A binder to this site had to cover a largely helical surface that mixes leucines and alanines with charged and polar side chains, burying the former without leaving the latter short of partners. The target was the antitoxin Xre/MbcA/ParS-like toxin-binding domain-containing protein from Rhodanobacter, and the starting design was a 68-residue minibinder.

Target sequence: MRSSVMKFDNVASELARLAAQREALVSSAFEALEARHPVLAGEVREYIGSRQRAAHWMCAPQRLTGGKIPYDLLAEGDEDGLWDLLEGVT

Starting design: SEMIEKLASLIRTALSVAKRLNPEAAKPVEREFEEALEDPGIDDEILFFKLVSIYNKTYDLVMEMAAS

Backbone model:
Amino acid sequence: MRSSVMKFDNVASELARLAAQREALVSSAFEALEARHPVLAGEVREYIGSRQRAAHWMCAPQRLTGGKIPYDLLAEGDEDGLWDLLEGVT
Amino acid sequence: SEMIEKLASLIRTALSVAKRLNPEAAKPVEREFEEALEDPGIDDEILFFKLVSIYNKTYDLVMEMAAS
């Protein structure tokens, strides 16, 4: 088996594991948001449509932020910017 | 905290894959990760969300590289 073929097989297995880990992280990060910012998390759920979609939306690059994800705004301490973003996409 | 340590472990795993696929493309996100962990005054909540962002960037980088 050539190295490049083995690399793709190994990468595919590792990608599947990373995808599962990312799904768990997306959920856990939203759990943390709900614990720390319950009103904001509730509004994201309401505007985006479901808890699962809200959790993914929080990790998705946004055009209105120039490609930042909503969690980037929180990491910068810009909760108001997140509220503005939420109104802009809904 | 326990959640921050778990997240850092997930980032190291994703970075390992990214570095194997394209070590030069992985350098900026690896540096960002190291700088976040070395910031002595960072608030735990800010650090947590920053690490979520870093994981997301690393994951997206891996998927983009694997698709090309």

The binder met the target with helices 1 and 3. Each step made one change to the parent, meaning the best design up to that point. All structures and binding outcomes here were predicted by computer, and none was measured.

## Step 1: S53R

Changing S to R at position 53 produced much weaker predicted binding. On helix 3, serine had hydrogen-bonded to target D72. Arginine might seem a natural partner for aspartate, but the variant could not be placed reliably on the target, perhaps for lack of room. The parent was kept.

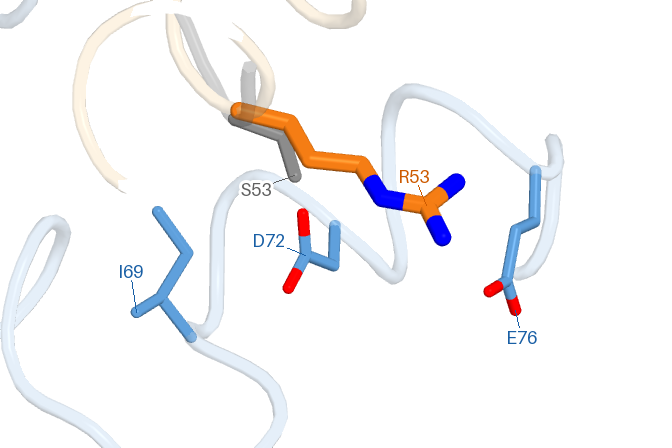
S to R at position 53, with the old side chain in gray, the new one in orange and target I69, D72 and E76 in blue. Each close-up shows one of several predicted models, with close polar atoms joined by dashes; a bond that most other predictions lack is treated as absent in the text.

## Step 2: I46F

With I to F at position 46, affinity was expected to fall. This helix 3 side chain moved from target A75 to G77. Binder K50 picked up A75, but binder N56 lost its hydrogen bond to the backbone of target C59, suggesting that the larger ring disturbed the seating of the helix. Isoleucine stayed.

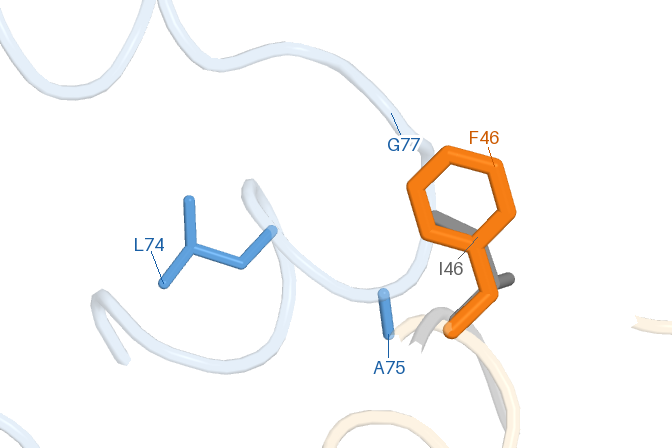
I to F at position 46, beside target L74, A75 and G77.

## Step 3: L21I

For L to I at position 21, the computed change in binding was negligible. The helix 1 leucine had only grazed target V11, and isoleucine made no lasting contact, so there was apparently little to lose. The change was not adopted.

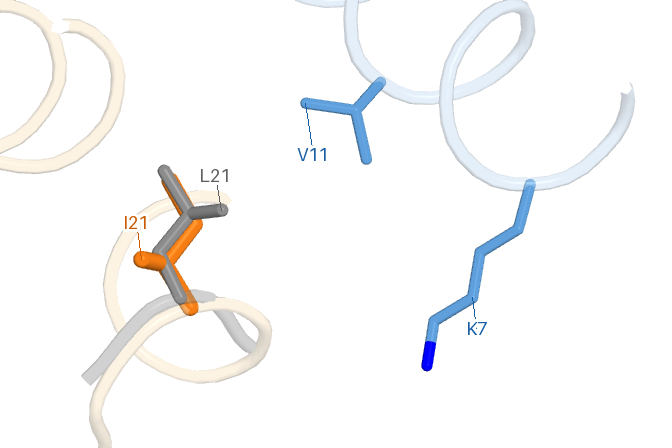
L to I at position 21, with target K7 and V11.

## Step 4: R20Y

Between the parent and the variant with R to Y at position 20, the parent was the better predicted binder and was retained. Arginine on helix 1 had formed a salt bridge with target E14, whereas tyrosine lay against target V11. The new packing probably did not repay the lost charge pair.

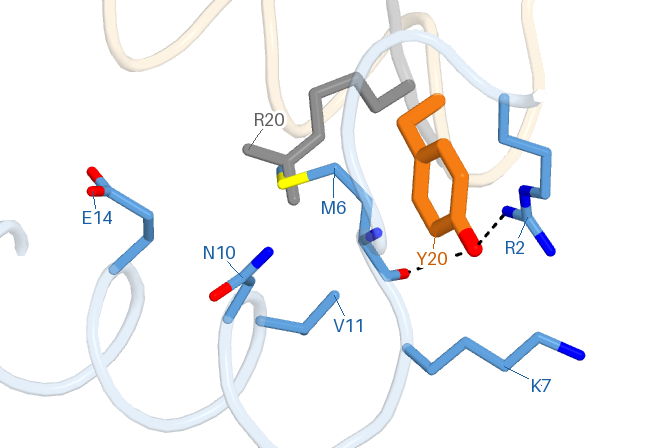
R to Y at position 20, among target residues including V11 and E14.

## Step 5: V52Y

The consequence of V to Y at position 52 was a large loss in modelled binding. Valine had nestled against target A29 and Y71 from the middle of the helix 3 interface. Tyrosine gave no trustworthy complex, most likely because its ring overfilled that space, and it was discarded.

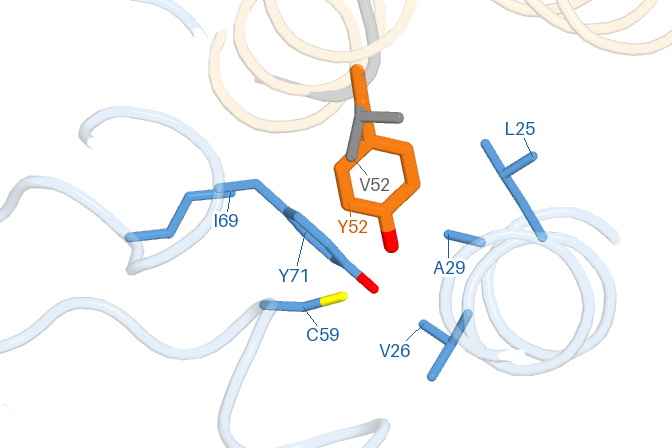
V to Y at position 52, with target residues including L25, A29 and Y71.

## Step 6: I46S

Changing I to S at position 46 improved predicted affinity. Serine still touched target A75, and binder S53 gained a contact with target I69. A small polar residue may have let the helix settle more closely, which would also fit the poor showing of phenylalanine. This variant became the parent.

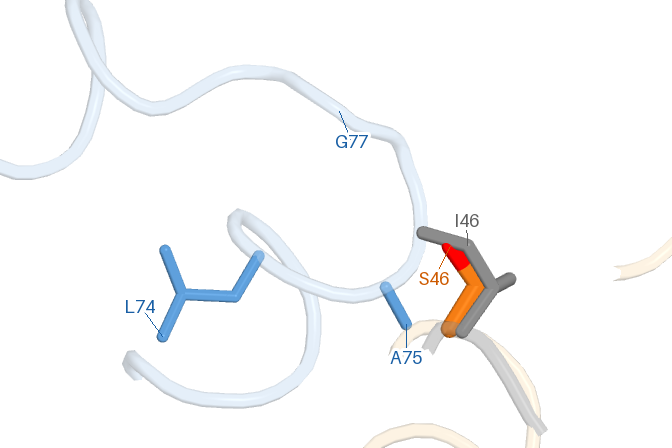
I to S at position 46, beside target L74, A75 and G77.

## Step 7: R20K

Changing R to K at position 20 left predicted binding about the same. Lysine preserved the salt bridge with target E14. Set beside the tyrosine result, this suggested that positive charge mattered more than the group carrying it. The parent kept arginine.

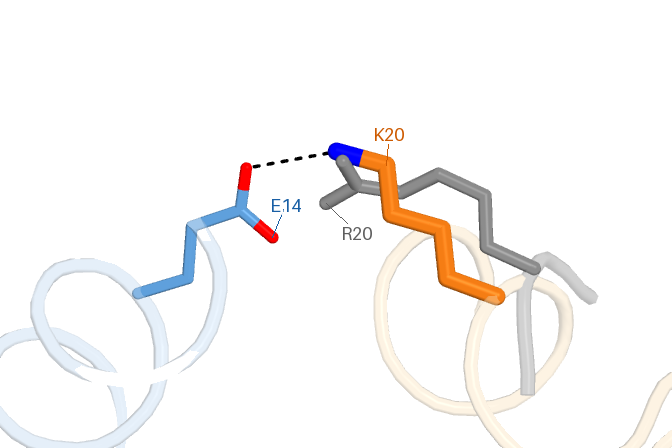
R to K at position 20, with target E14.

## Step 8: S53R

When S to R at position 53 was tried on the S46 parent, expected affinity dropped sharply. Serine had been touching target I69 as well as bonding to target D72, and arginine again yielded no dependable structure. The smaller residue at position 46 had not rescued it, so S53 stayed.

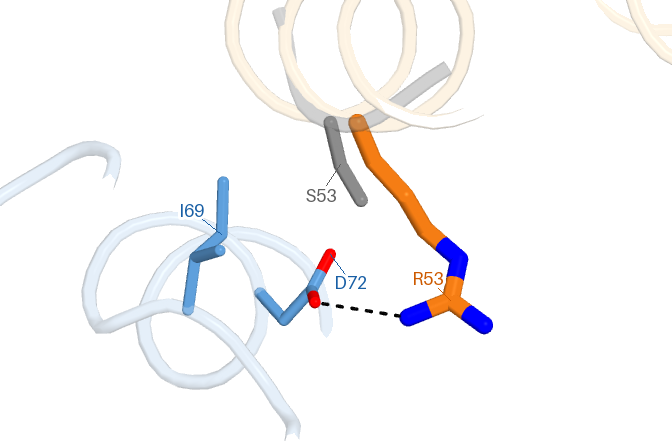
S to R at position 53, with target I69 and D72.

## Step 9: S46V

For S to V at position 46, the computed change in binding was a large decrease. Serine had rested on target A75, which valine only brushed. A branched, nonpolar side chain seemed less suitable here, although that small difference in contact hardly explained the size of the loss. Serine was retained.

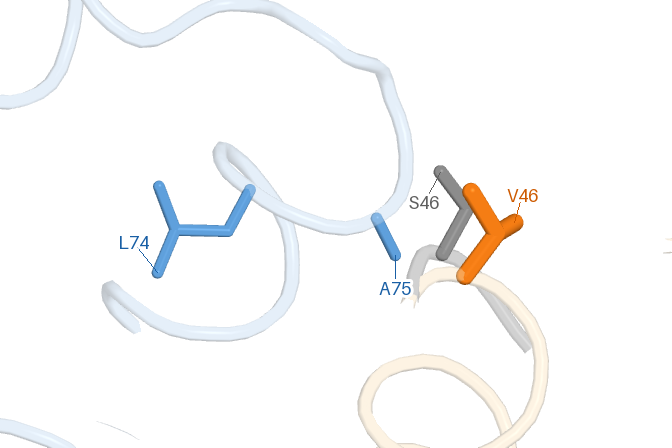
S to V at position 46, with target L74 and A75.

## Step 10: L10H

Between the parent and the variant with L to H at position 10, neither was clearly the better predicted binder. From helix 1, both side chains leaned on target Q21, so the position did not appear to require a purely nonpolar residue. The parent was unchanged.

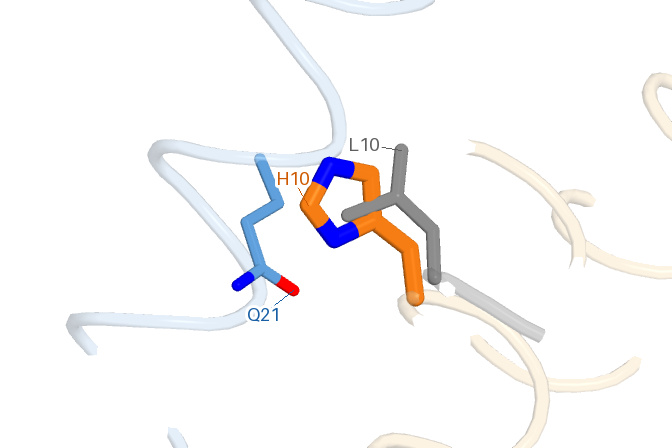
L to H at position 10, with target Q21.

## Step 11: L10A

Changing L to A at position 10 brought a loss in modelled binding. Alanine scarcely reached target Q21. Since histidine had been tolerated, the likely fault was insufficient length, and the change was dropped.

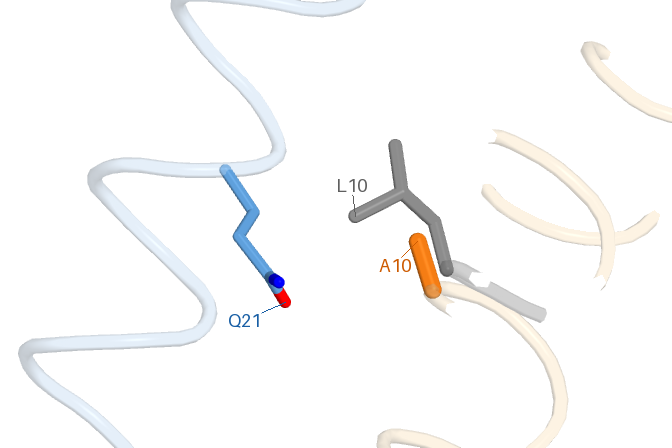
L to A at position 10, with target Q21.

## Step 12: L10E

With L to E at position 10, predicted affinity improved. Glutamate maintained the packing against target Q21, while binder Y55 gained a hydrogen bond to that same residue and binder F49 lost contact with target A75. A long side chain with a polar tip may have suited the surroundings of the glutamine better than leucine did. E10 joined S46 in the new parent.

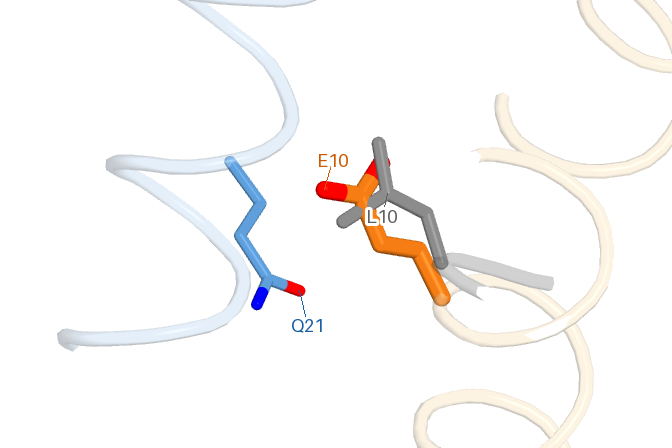
L to E at position 10, with target Q21.

## Step 13: S46V

Repeating S to V at position 46, now alongside E10, produced weaker predicted binding. Valine did contact target A75 this time, but binder S53 lost the contact with target I69 that had arrived with S46. This supported the idea that bulk here affected the fit farther along the helix. Serine stayed.

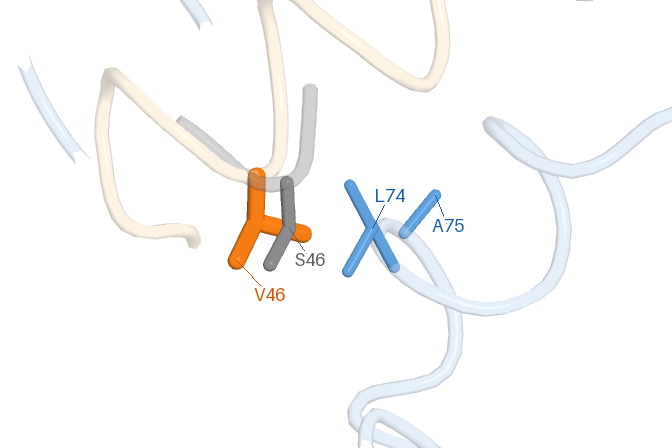
S to V at position 46, beside target L74 and A75.

## Step 14: F48T

With F to T at position 48, affinity was expected to decrease. The helix 3 ring had covered target A29 and A32, whereas threonine held no consistent contact. Binder M3 moved against target S28 and A29, and binder F49 regained target A75. These gains apparently could not offset the missing ring, together with the loss of contacts from binder Y55 to target Q21 and binder V62 to target L18. The parent was kept.

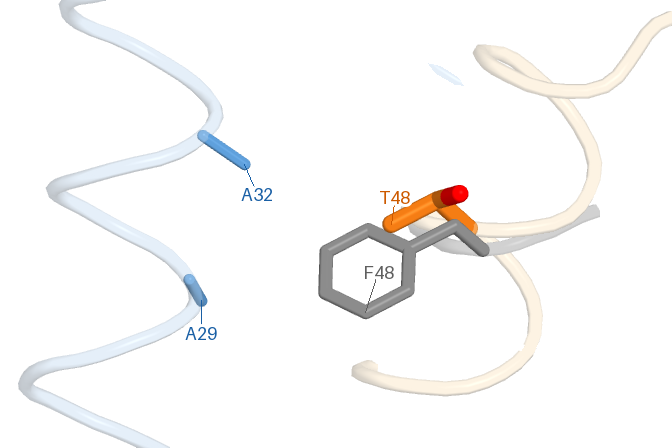
F to T at position 48, with target A29 and A32.

## Step 15: A14Q

For A to Q at position 14, computed binding fell steeply. Both residues touched target L18 from helix 1, but with glutamine, binder V17 and V62 lost that leucine and binder Y55 lost its bond to target Q21. Although binder M63 gained target A19, the longer side chain probably wedged a snug nonpolar cluster apart. Alanine was retained.

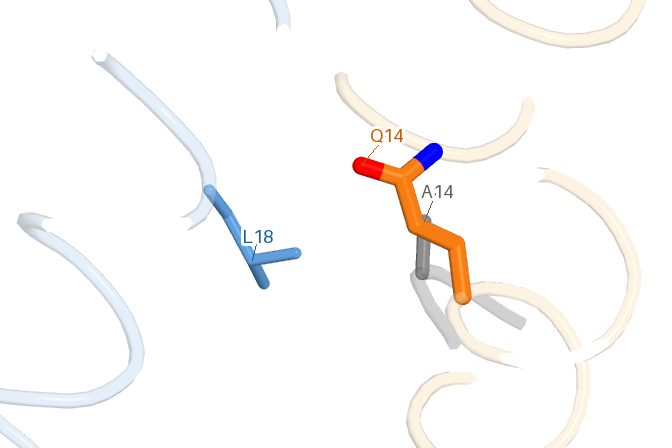
A to Q at position 14, with target L18.

## Step 16: Y59E

Between the parent and the variant with Y to E at position 59, the parent was by far the better predicted binder and was carried on. The helix 3 tyrosine had spanned target L18, A19 and R22, and without it no convincing complex emerged. Glutamate could in principle pair with the arginine, but it presumably could not replace the broad surface of the ring.

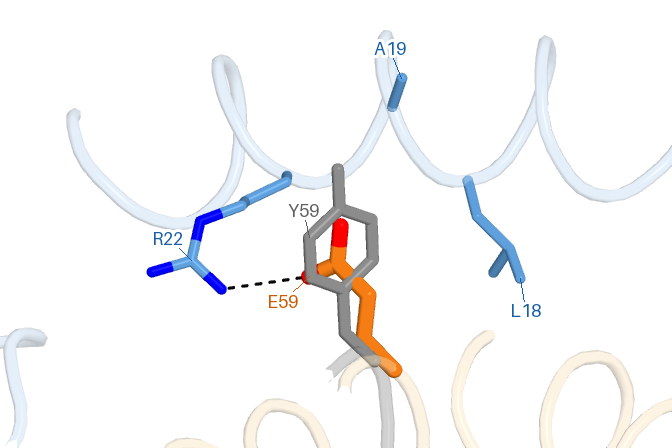
Y to E at position 59, with target L18, A19 and R22.

## Step 17: F49Y

Changing F to Y at position 49 made no appreciable difference to modelled binding. The helix 3 ring stayed against target Y71 and L74 and also reached A75. The added hydroxyl seemed tolerated without being useful, and phenylalanine remained.

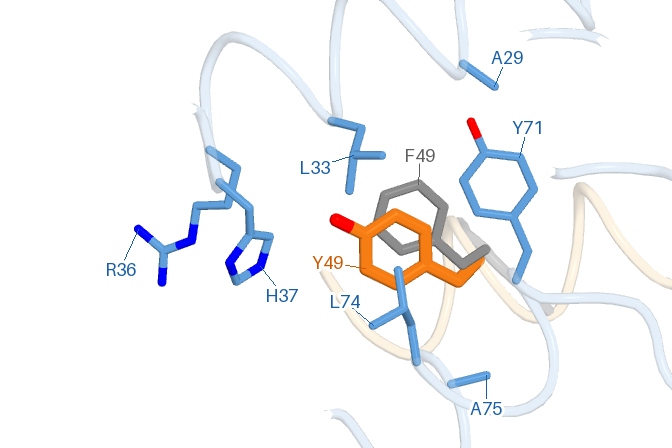
F to Y at position 49, among target residues including Y71, L74 and A75.

## Step 18: F49L

Changing F to L at position 49 severely compromised predicted affinity. Phenylalanine had engaged target Y71 and L74, while the leucine variant had no reliable binding arrangement. Given the tyrosine result, the site appeared to need a large, flat ring, with hydrophobicity alone falling short. Leucine was rejected.

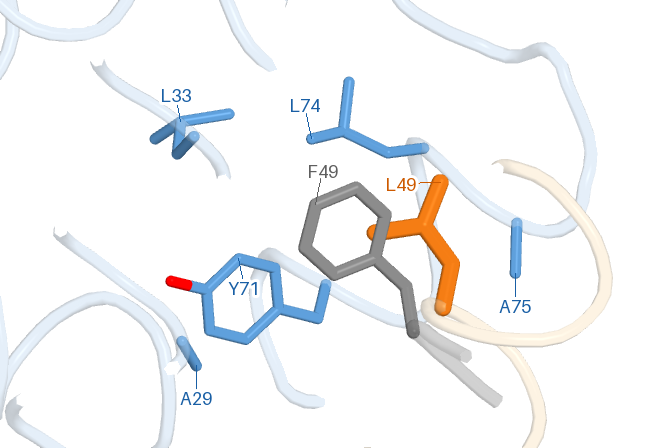
F to L at position 49, with target A29, L33, Y71, L74 and A75.

## Step 19: N56M

Changing N to M at position 56 produced tighter predicted binding. On helix 3, asparagine had hydrogen-bonded to target R22 and the backbone of target C59. Methionine exchanged those bonds for packing against target R22, L25 and C59, while binder A66 lost contact with target L15. Interface hydrogen bonds must repay the cost of shedding water, so a flexible nonpolar side chain may have offered the greater net benefit. The change was kept.

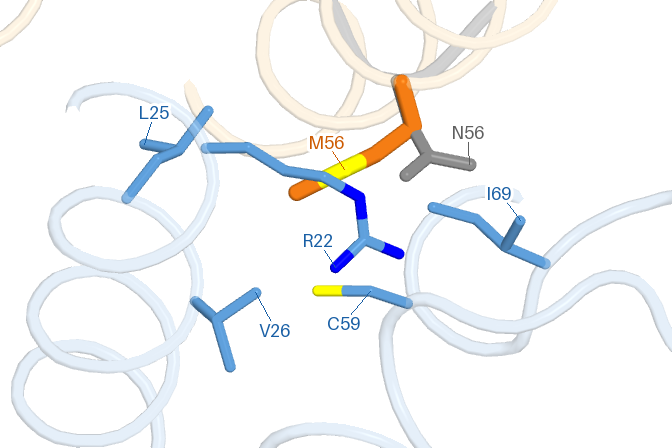
N to M at position 56, with target R22, L25, V26, C59 and I69.

## What the predictions favored

The best design combined L to E at position 10, I to S at position 46 and N to M at position 56. It was predicted to bind far better than the start, with a confidently modelled interface.

Final design: SEMIEKLASEIRTALSVAKRLNPEAAKPVEREFEEALEDPGIDDESLFFKLVSIYMKTYDLVMEMAAS

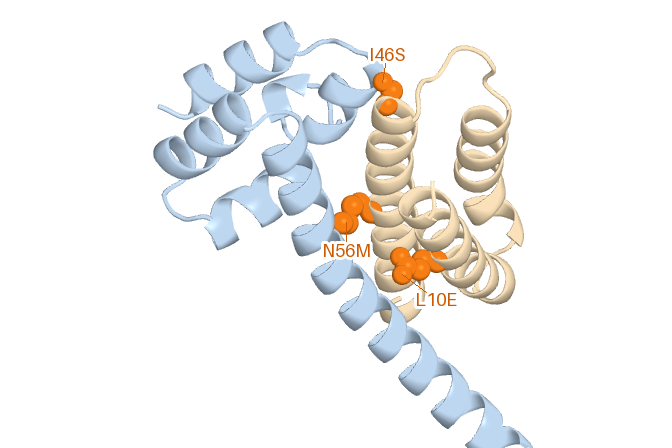
The whole final complex, with the target in pale blue, the binder in pale orange and the side chains that differ from the start as orange spheres.

The predictions favored a largely nonpolar face on binder helix 3. This meant aromatic rings at position 48 over target A29 and A32, at 49 against target Y71 and L74, and at 59 across target L18, A19 and R22, along with methionine at 56. Compact residues were preferred elsewhere on the binder: alanine at 14, valine at 52 and serine at 46 and 53. On helix 1, glutamate did best at position 10 beside target Q21, and either arginine or lysine served at position 20 opposite target E14.

The changes to avoid, by these predictions, were added bulk at the compact positions, removal of the aromatic rings, shortening to alanine at position 10 and loss of the positive charge at 20. A nearby opposite charge on the target was not reason enough to introduce a charged residue where serine or tyrosine already fitted.